# Fitting an antibody to a charged helical surface

How can a binder reach hydrophobic side chains scattered among glutamates and lysines without burying charges unfavorably? That is the problem posed by this helical site on a TraR/DksA family transcriptional regulator from the unclassified Parcubacteria group.

Target: MITIEQKKELKSKLEQELIALEKELDSFTKEIQTTPGGHESYVENSEEISQEDQAQVSEEYGRRKALEAVLEKRLEEIQTAIAGINSKKYGLCSRCSTPIPIERLLINPAAATCIQCAK

Starting antibody Fv: VH: QVQLVQSGGEVKKPGASVKVSCKASGYDFDLYRISWVRQAPGQGLEWMGWIFASSGLTNYEQKFQGRVTMTTDTSTGTAYMELRSLTSDDTAVYYCARQNVGNYDGLYNGGLDVWGQGTTVTVSS VL: DIQLTQSPDSLAVSLGERATINCKSSQSLLRIDTKKNYLAWYQQKPGQPPKLLIYWASNRASGVPDRFSGSGSGTDFTLTISSLQAEDVAVYYCQQALYGTTTFGGGTKVDIK

Folding the sequences together gives this model.
Amino acid sequence: MITIEQKKELKSKLEQELIALEKELDSFTKEIQTTPGGHESYVENSEEISQEDQAQVSEEYGRRKALEAVLEKRLEEIQTAIAGINSKKYGLCSRCSTPIPIERLLINPAAATCIQCAK
Amino acid sequence: QVQLVQSGGEVKKPGASVKVSCKASGYDFDLYRISWVRQAPGQGLEWMGWIFASSGLTNYEQKFQGRVTMTTDTSTGTAYMELRSLTSDDTAVYYCARQNVGNYDGLYNGGLDVWGQGTTVTVSS
Amino acid sequence: DIQLTQSPDSLAVSLGERATINCKSSQSLLRIDTKKNYLAWYQQKPGQPPKLLIYWASNRASGVPDRFSGSGSGTDFTLTISSLQAEDVAVYYCQQALYGTTTFGGGTKVDIK
């Protein structure tokens, strides 16, 4: 069972991670937005760039957007855990309803599944 | 039933500090951020920062970094904002507002859904 | 920092007519994971605190009349009052909360013509 002290610690960890991730996403998104129209737009304005270089820039932009999506998914997970921290369901596996081990929650307070249901 | 009640208006001299209180009731204080927003006479809304009610972790707008301190007392459900080194440019109505961060029944939207009545701070010689 | 620019600064609309307020963001407010825009609208009447009208660009807050609607995505957003009522005379603000900071637009004053 999660003690009152453990729940307070888990909530603080979630809030600290949320702040750090929000700052990371803000910085990461600004880098993308401050490139004129993104890498693809800049490449299209320079007709002296080879087709191979244009393909590499397009792939890099796609990879950066994919990374942004991963970070935003983590943000959602943290926000969901914060919203549910006082619920009776917090710390229960969403698939099998068994308690998530406290050691797993101390490492990842946003964990929604037990080790077995994770994979 | 859900409300934020702020402390009364204050008159201050340049160089002084002011500390405004914001008492929350009717909801679980620990689940939200409290944002502080000010409005100078005839001007728009200016966000100053927020505080996580439970942990006391803060995020201040850059303009106020170094002059503002936000705190909470979770035992009374009260948030505080202290602004130091006041000038006449700090004359404003100061609001506290509850900010959604992922509340009990909702997804994050960042909206300021409950506001205090405002605290008028006047800074004059 | 994300900047929000509202237009017009003031607007006079005949009673019962449509009022349209625009808000433009210096960067996209659309999150990839949620596909939501983190843009809100507020109404502020003289001597009162602001009141939340719209969140996620288009979702009406509880108790807000149907004549208020929000639209737009990315960087361009609109608040529409479909049939202006006398009680709608106020200043309207947009607000962003994309990644934990908050920015307000400069406001749009709506009056009856």

Binder residues are marked heavy or light, and all others belong to the target. Numbering is sequential along each chain. All structures and outcomes are computed, not measured, and may be mistaken. The starting design serves as the current lead until a variant outperforms it.

## Light-chain loops and heavy CDR-H2

Light Arg31 contacts Glu72, Leu75 and Gln79, light Tyr99 contacts Leu25, Leu75 and Glu72, and light Gly100 grazes Glu22. How does predicted affinity change with glutamate, glycine and arginine in their respective places?

Result: Predicted affinity falls sharply, and no reliable pose emerges. Lost aromatic packing and repulsion from Glu72 are both plausible causes.

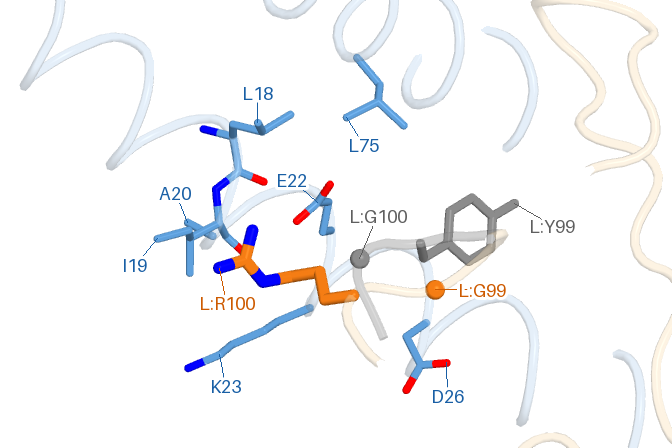
Light Gly100 and its arginine replacement appear with glycine in place of light Tyr99, overlaid on the earlier pose near Glu22 and Leu75 (old side chains gray, new orange, target blue). Dashes in these pictures mark polar contacts in a single prediction; the description keeps to bonds found in a majority of the models.

Heavy Phe52 rests against Glu15, Leu18 and Ile19. Is lysine in its place bad news?

Result: Yes, predicted binding suffers greatly, leaving the pose uncertain. Despite the nearby glutamate, this patch seems to prefer a hydrophobic ring.

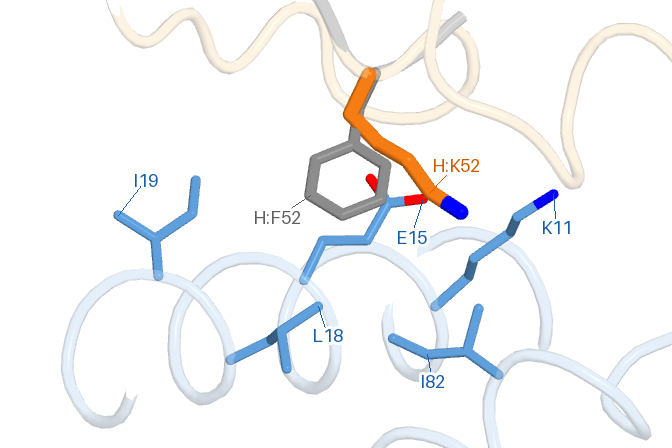
Lysine in place of heavy Phe52, overlaid on the earlier pose near Glu15, Leu18 and Ile19.

## Heavy CDR-H3 and CDR-H1

How does leucine rate in place of heavy Tyr104, which only brushes Ala83?

Result: Neutral for predicted binding, so it is not kept. Leucine skims Ala83 and Gly84, suggesting a peripheral position. Elsewhere, light Ile32 gains contact with Lys65, while light Arg31 loses its hydrogen bond to Gln79.

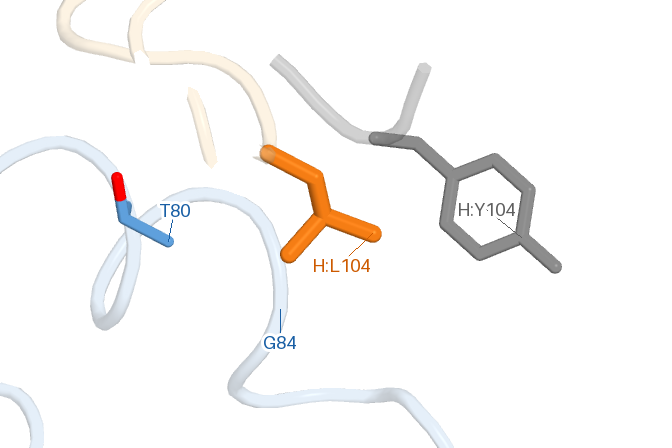
Leucine in place of heavy Tyr104 near Thr80 and Gly84, with the old binder overlaid on the new pose.

Heavy Arg33 forms a salt bridge with Glu22. Does lysine in its place improve on the current lead?

Result: No, predicted binding is on a par, and the lead stands. Lysine finds no lasting partner, and heavy Ser54 loses its hydrogen bond to Glu15. Neither that bond nor the salt bridge appears essential.

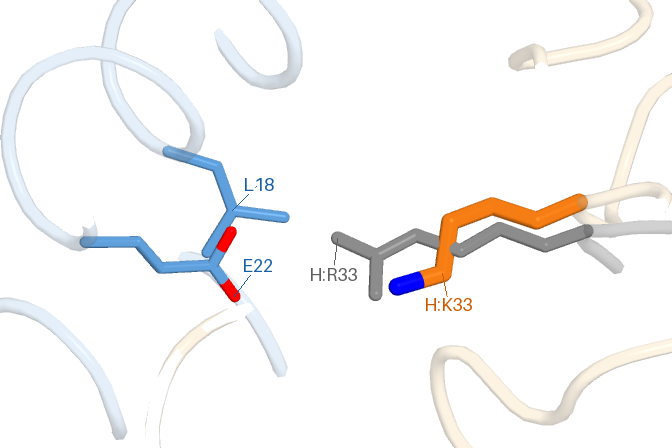
Lysine in place of heavy Arg33, beside Leu18 and Glu22.

## Around target Glu72 and Glu15

Light Ile32 touches Ala69 and bonds through its backbone to Glu72, light Tyr99 contacts Leu25, Leu75 and Glu72, and light Gly100 skims Glu22. What happens to predicted affinity with leucine, aspartate and tyrosine, respectively?

Result: It drops steeply, with no dependable pose. Aspartate may be unwelcome beside Glu72, or the new tyrosine may not fit, but these effects cannot be separated.

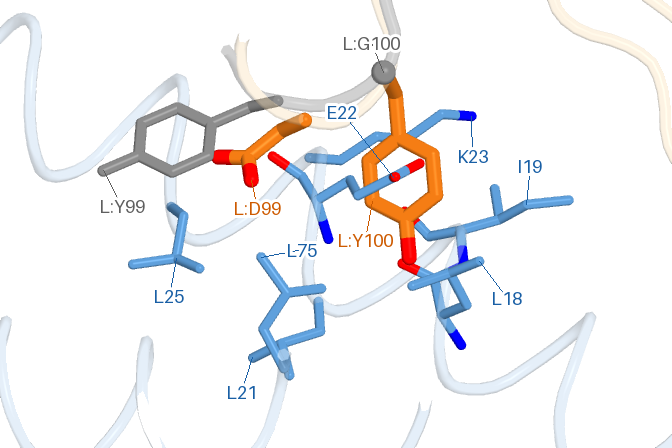
Aspartate and tyrosine in place of light Tyr99 and Gly100, overlaid on the earlier pose near Glu22, Leu25 and Leu75.

Heavy Ser54 hydrogen-bonds to Glu15, light Ile32 meets Ala69 and Glu72, and light Gly100 brushes Glu22. Are phenylalanine, valine and threonine in their respective places bad news?

Result: Yes, modelled binding suffers badly, and the contacts are unresolved. Enlarging two small residues may crowd the interface, though no single mutation can be blamed.

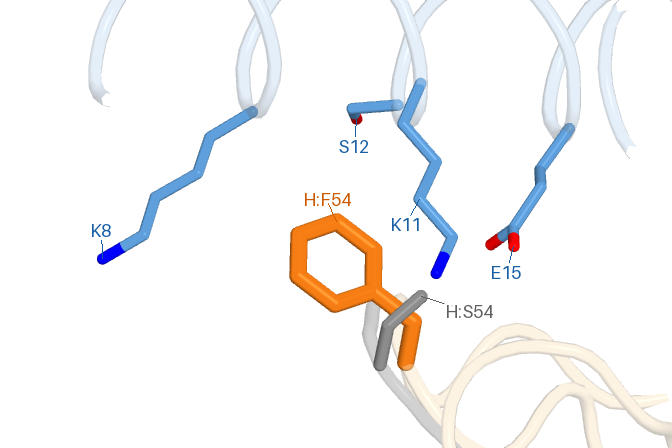
Phenylalanine in place of heavy Ser54, near Lys11, Ser12 and Glu15.

Heavy Ser55 also hydrogen-bonds to Glu15. How does arginine rate in its place?

Result: Very harmful, the prediction says, with no trustworthy pose. Arginine could pair with glutamate in principle, but it may be too long here, or be repelled by nearby target lysines.

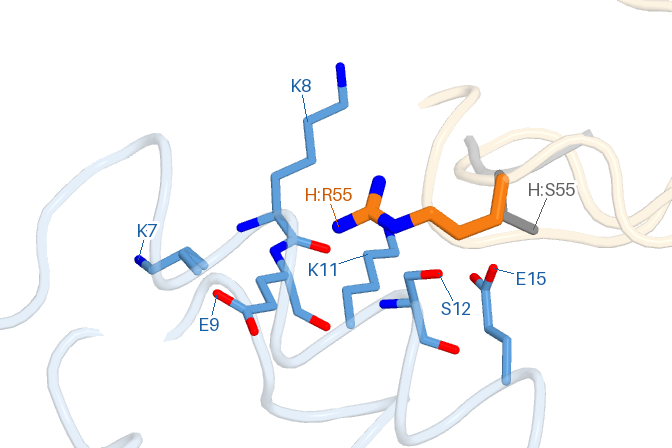
Arginine in place of heavy Ser55, overlaid on the earlier pose near Lys8, Lys11 and Glu15.

Light Tyr99 lies against Leu25 and Leu75 and hydrogen-bonds to Glu72. Does methionine in its place improve on the current lead?

Result: No, predicted binding declines severely, and no clear pose remains. Hydrophobicity alone seems insufficient, so the ring, its hydroxyl or both probably matter.

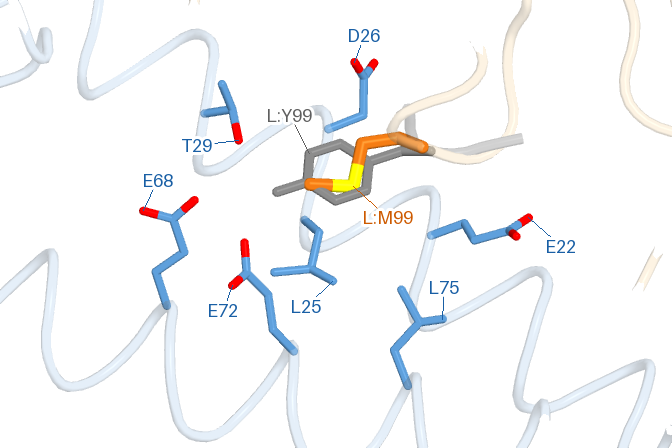
Methionine in place of light Tyr99, among Leu25, Glu72 and Leu75.

Heavy Asp28 hydrogen-bonds to Asn86, heavy Phe52 covers Glu15, Leu18 and Ile19, and heavy Ser54 bonds to Glu15. How does predicted affinity respond to glutamate, arginine and methionine, respectively?

Result: It falls, and the antibody sits differently. Heavy Glu28 touches Ala83, heavy Arg52 forms salt bridges with Glu22 and Asp26, and heavy Met54 takes over phenylalanine's patch. The new charge pairs apparently do not make up for the original fit.

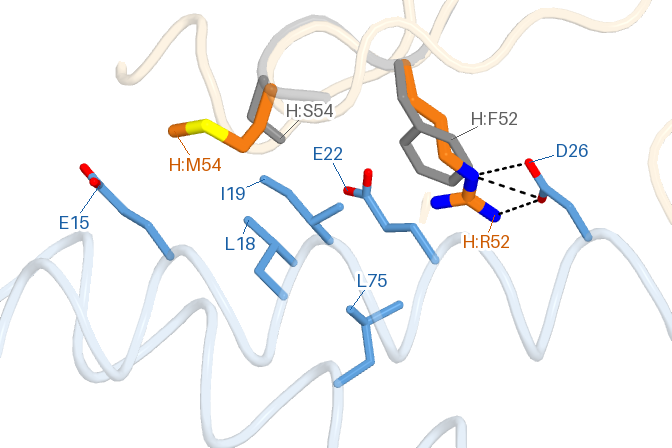
Arginine and methionine in place of heavy Phe52 and Ser54 near Ile19, Glu22 and Asp26, with the old binder overlaid on the new pose.

Is lysine in place of heavy Ser55, a hydrogen-bond partner of Glu15, bad news?

Result: Yes, expected binding suffers heavily, without a convincing pose. Together with the arginine variant, this suggests that long, positive side chains fit poorly here.

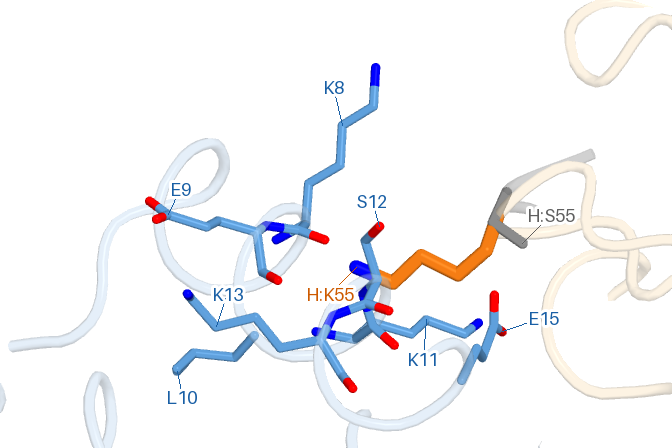
Lysine in place of heavy Ser55, overlaid on the earlier pose near Lys11, Ser12 and Glu15.

Light Ser28 grazes Gln33, light Arg31 meets Glu72, Leu75 and Gln79, and light Tyr99 contacts Leu25, Leu75 and Glu72. How do tyrosine, glutamine and asparagine rate in their respective places?

Result: Strongly harmful to predicted binding, with no settled pose. The loss fits every other replacement of light Tyr99, although the accompanying mutations may contribute.

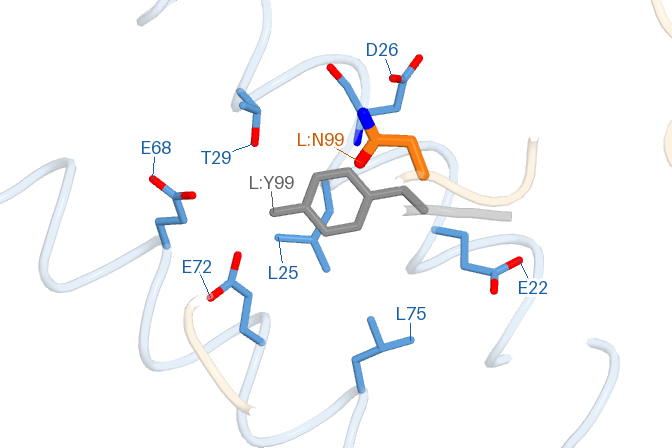
Asparagine in place of light Tyr99, overlaid on the earlier pose near Leu25, Glu72 and Leu75.

## Beside target Ile19

Heavy Trp50 leans on Ile19. Does phenylalanine in its place improve on the current lead?

Result: Yes, predicted binding improves, and this variant becomes the current lead. Phenylalanine keeps the Ile19 contact, light Gln27 reaches Thr29, and heavy Asp28 loses its bond to Asn86. The smaller ring may let the surfaces settle together, though the contacts do not clearly explain the gain.

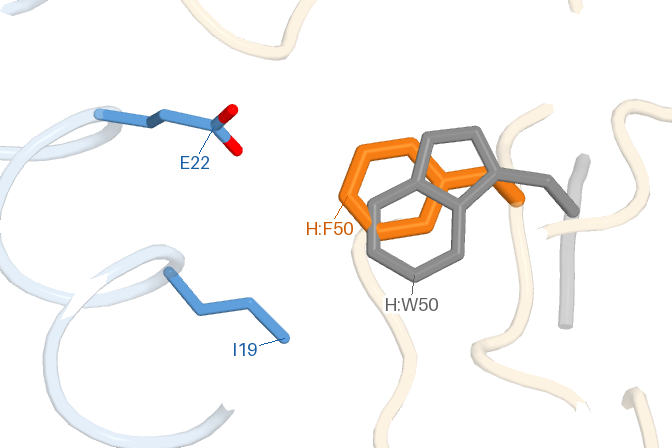
Phenylalanine in place of heavy Trp50, beside Ile19 and Glu22.

## Light CDR-L1 and the heavy-chain loops

Light Asp33 touches Glu72 and Lys73, with its charge close to Glu72 and Glu76. How does predicted affinity change with tyrosine in its place?

Result: Predicted affinity rises, and the mutation joins heavy Phe50 in the current lead. Tyrosine lies across Glu72, Lys73 and Glu76, with a backbone hydrogen bond to Glu72. It probably relieves repulsion while adding packing. Elsewhere, heavy Asp28 regains Asn86, light Gln27 bonds to Thr29 and light Ile32 reaches Lys65, while light Arg31 lets go of Leu75 and the Glu72 backbone.

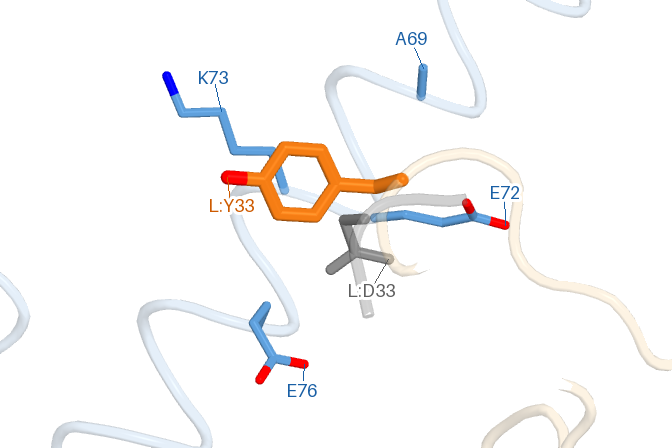
Tyrosine in place of light Asp33, beside Glu72, Lys73 and Glu76.

Heavy Arg33 pairs with Glu22, heavy Tyr104 now rests on Gly84, and light Ile32 contacts Lys65, Glu68, Ala69 and Glu72. Are lysine, leucine and valine in their respective places bad news?

Result: No, good news: predicted binding rises, and all three are kept. Heavy Lys33 has no stable partner, heavy Leu104 grazes Ala83, and light Val32 preserves isoleucine's contacts. Heavy Val101 gains a backbone hydrogen bond to Gln79, which may help. Each heavy-chain mutation is about neutral alone in the starting design, and valine is never isolated, so none can take the credit.

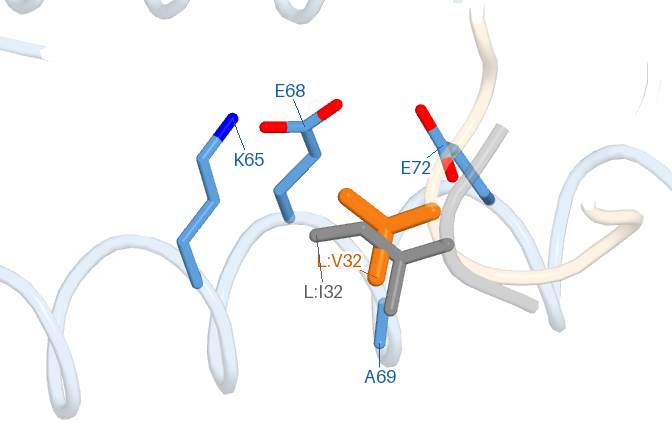
Valine in place of light Ile32, near Lys65, Glu68, Ala69 and Glu72.

## The whole interface

The best design carries heavy Lys33, Phe50 and Leu104 with light Val32 and Tyr33. It is predicted to bind far better than the start, in a well-defined pose.

Final design: VH: QVQLVQSGGEVKKPGASVKVSCKASGYDFDLYKISWVRQAPGQGLEWMGFIFASSGLTNYEQKFQGRVTMTTDTSTGTAYMELRSLTSDDTAVYYCARQNVGNLDGLYNGGLDVWGQGTTVTVSS VL: DIQLTQSPDSLAVSLGERATINCKSSQSLLRVYTKKNYLAWYQQKPGQPPKLLIYWASNRASGVPDRFSGSGSGTDFTLTISSLQAEDVAVYYCQQALYGTTTFGGGTKVDIK

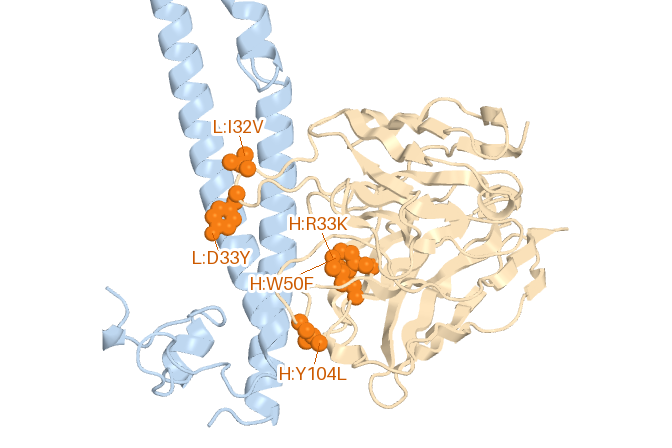
The final complex, with the target pale blue, the binder pale orange and the mutated side chains as orange spheres.

What does this target want? The predictions favor phenylalanines at heavy positions 50 and 52 against Ile19, and a small hydrogen-bonding residue at heavy 55 facing Glu15. They also favor tyrosine at light 99 near Leu25 and Glu72, tyrosine at light 33 across Glu72, Lys73 and Glu76, and a branched hydrophobic residue at light 32. Heavy 33 and 104 appear more forgiving.

They disfavor replacing light Tyr99, leaving an acid at light 33, or putting long, positive side chains at heavy 52 or 55, however inviting the target's glutamates look.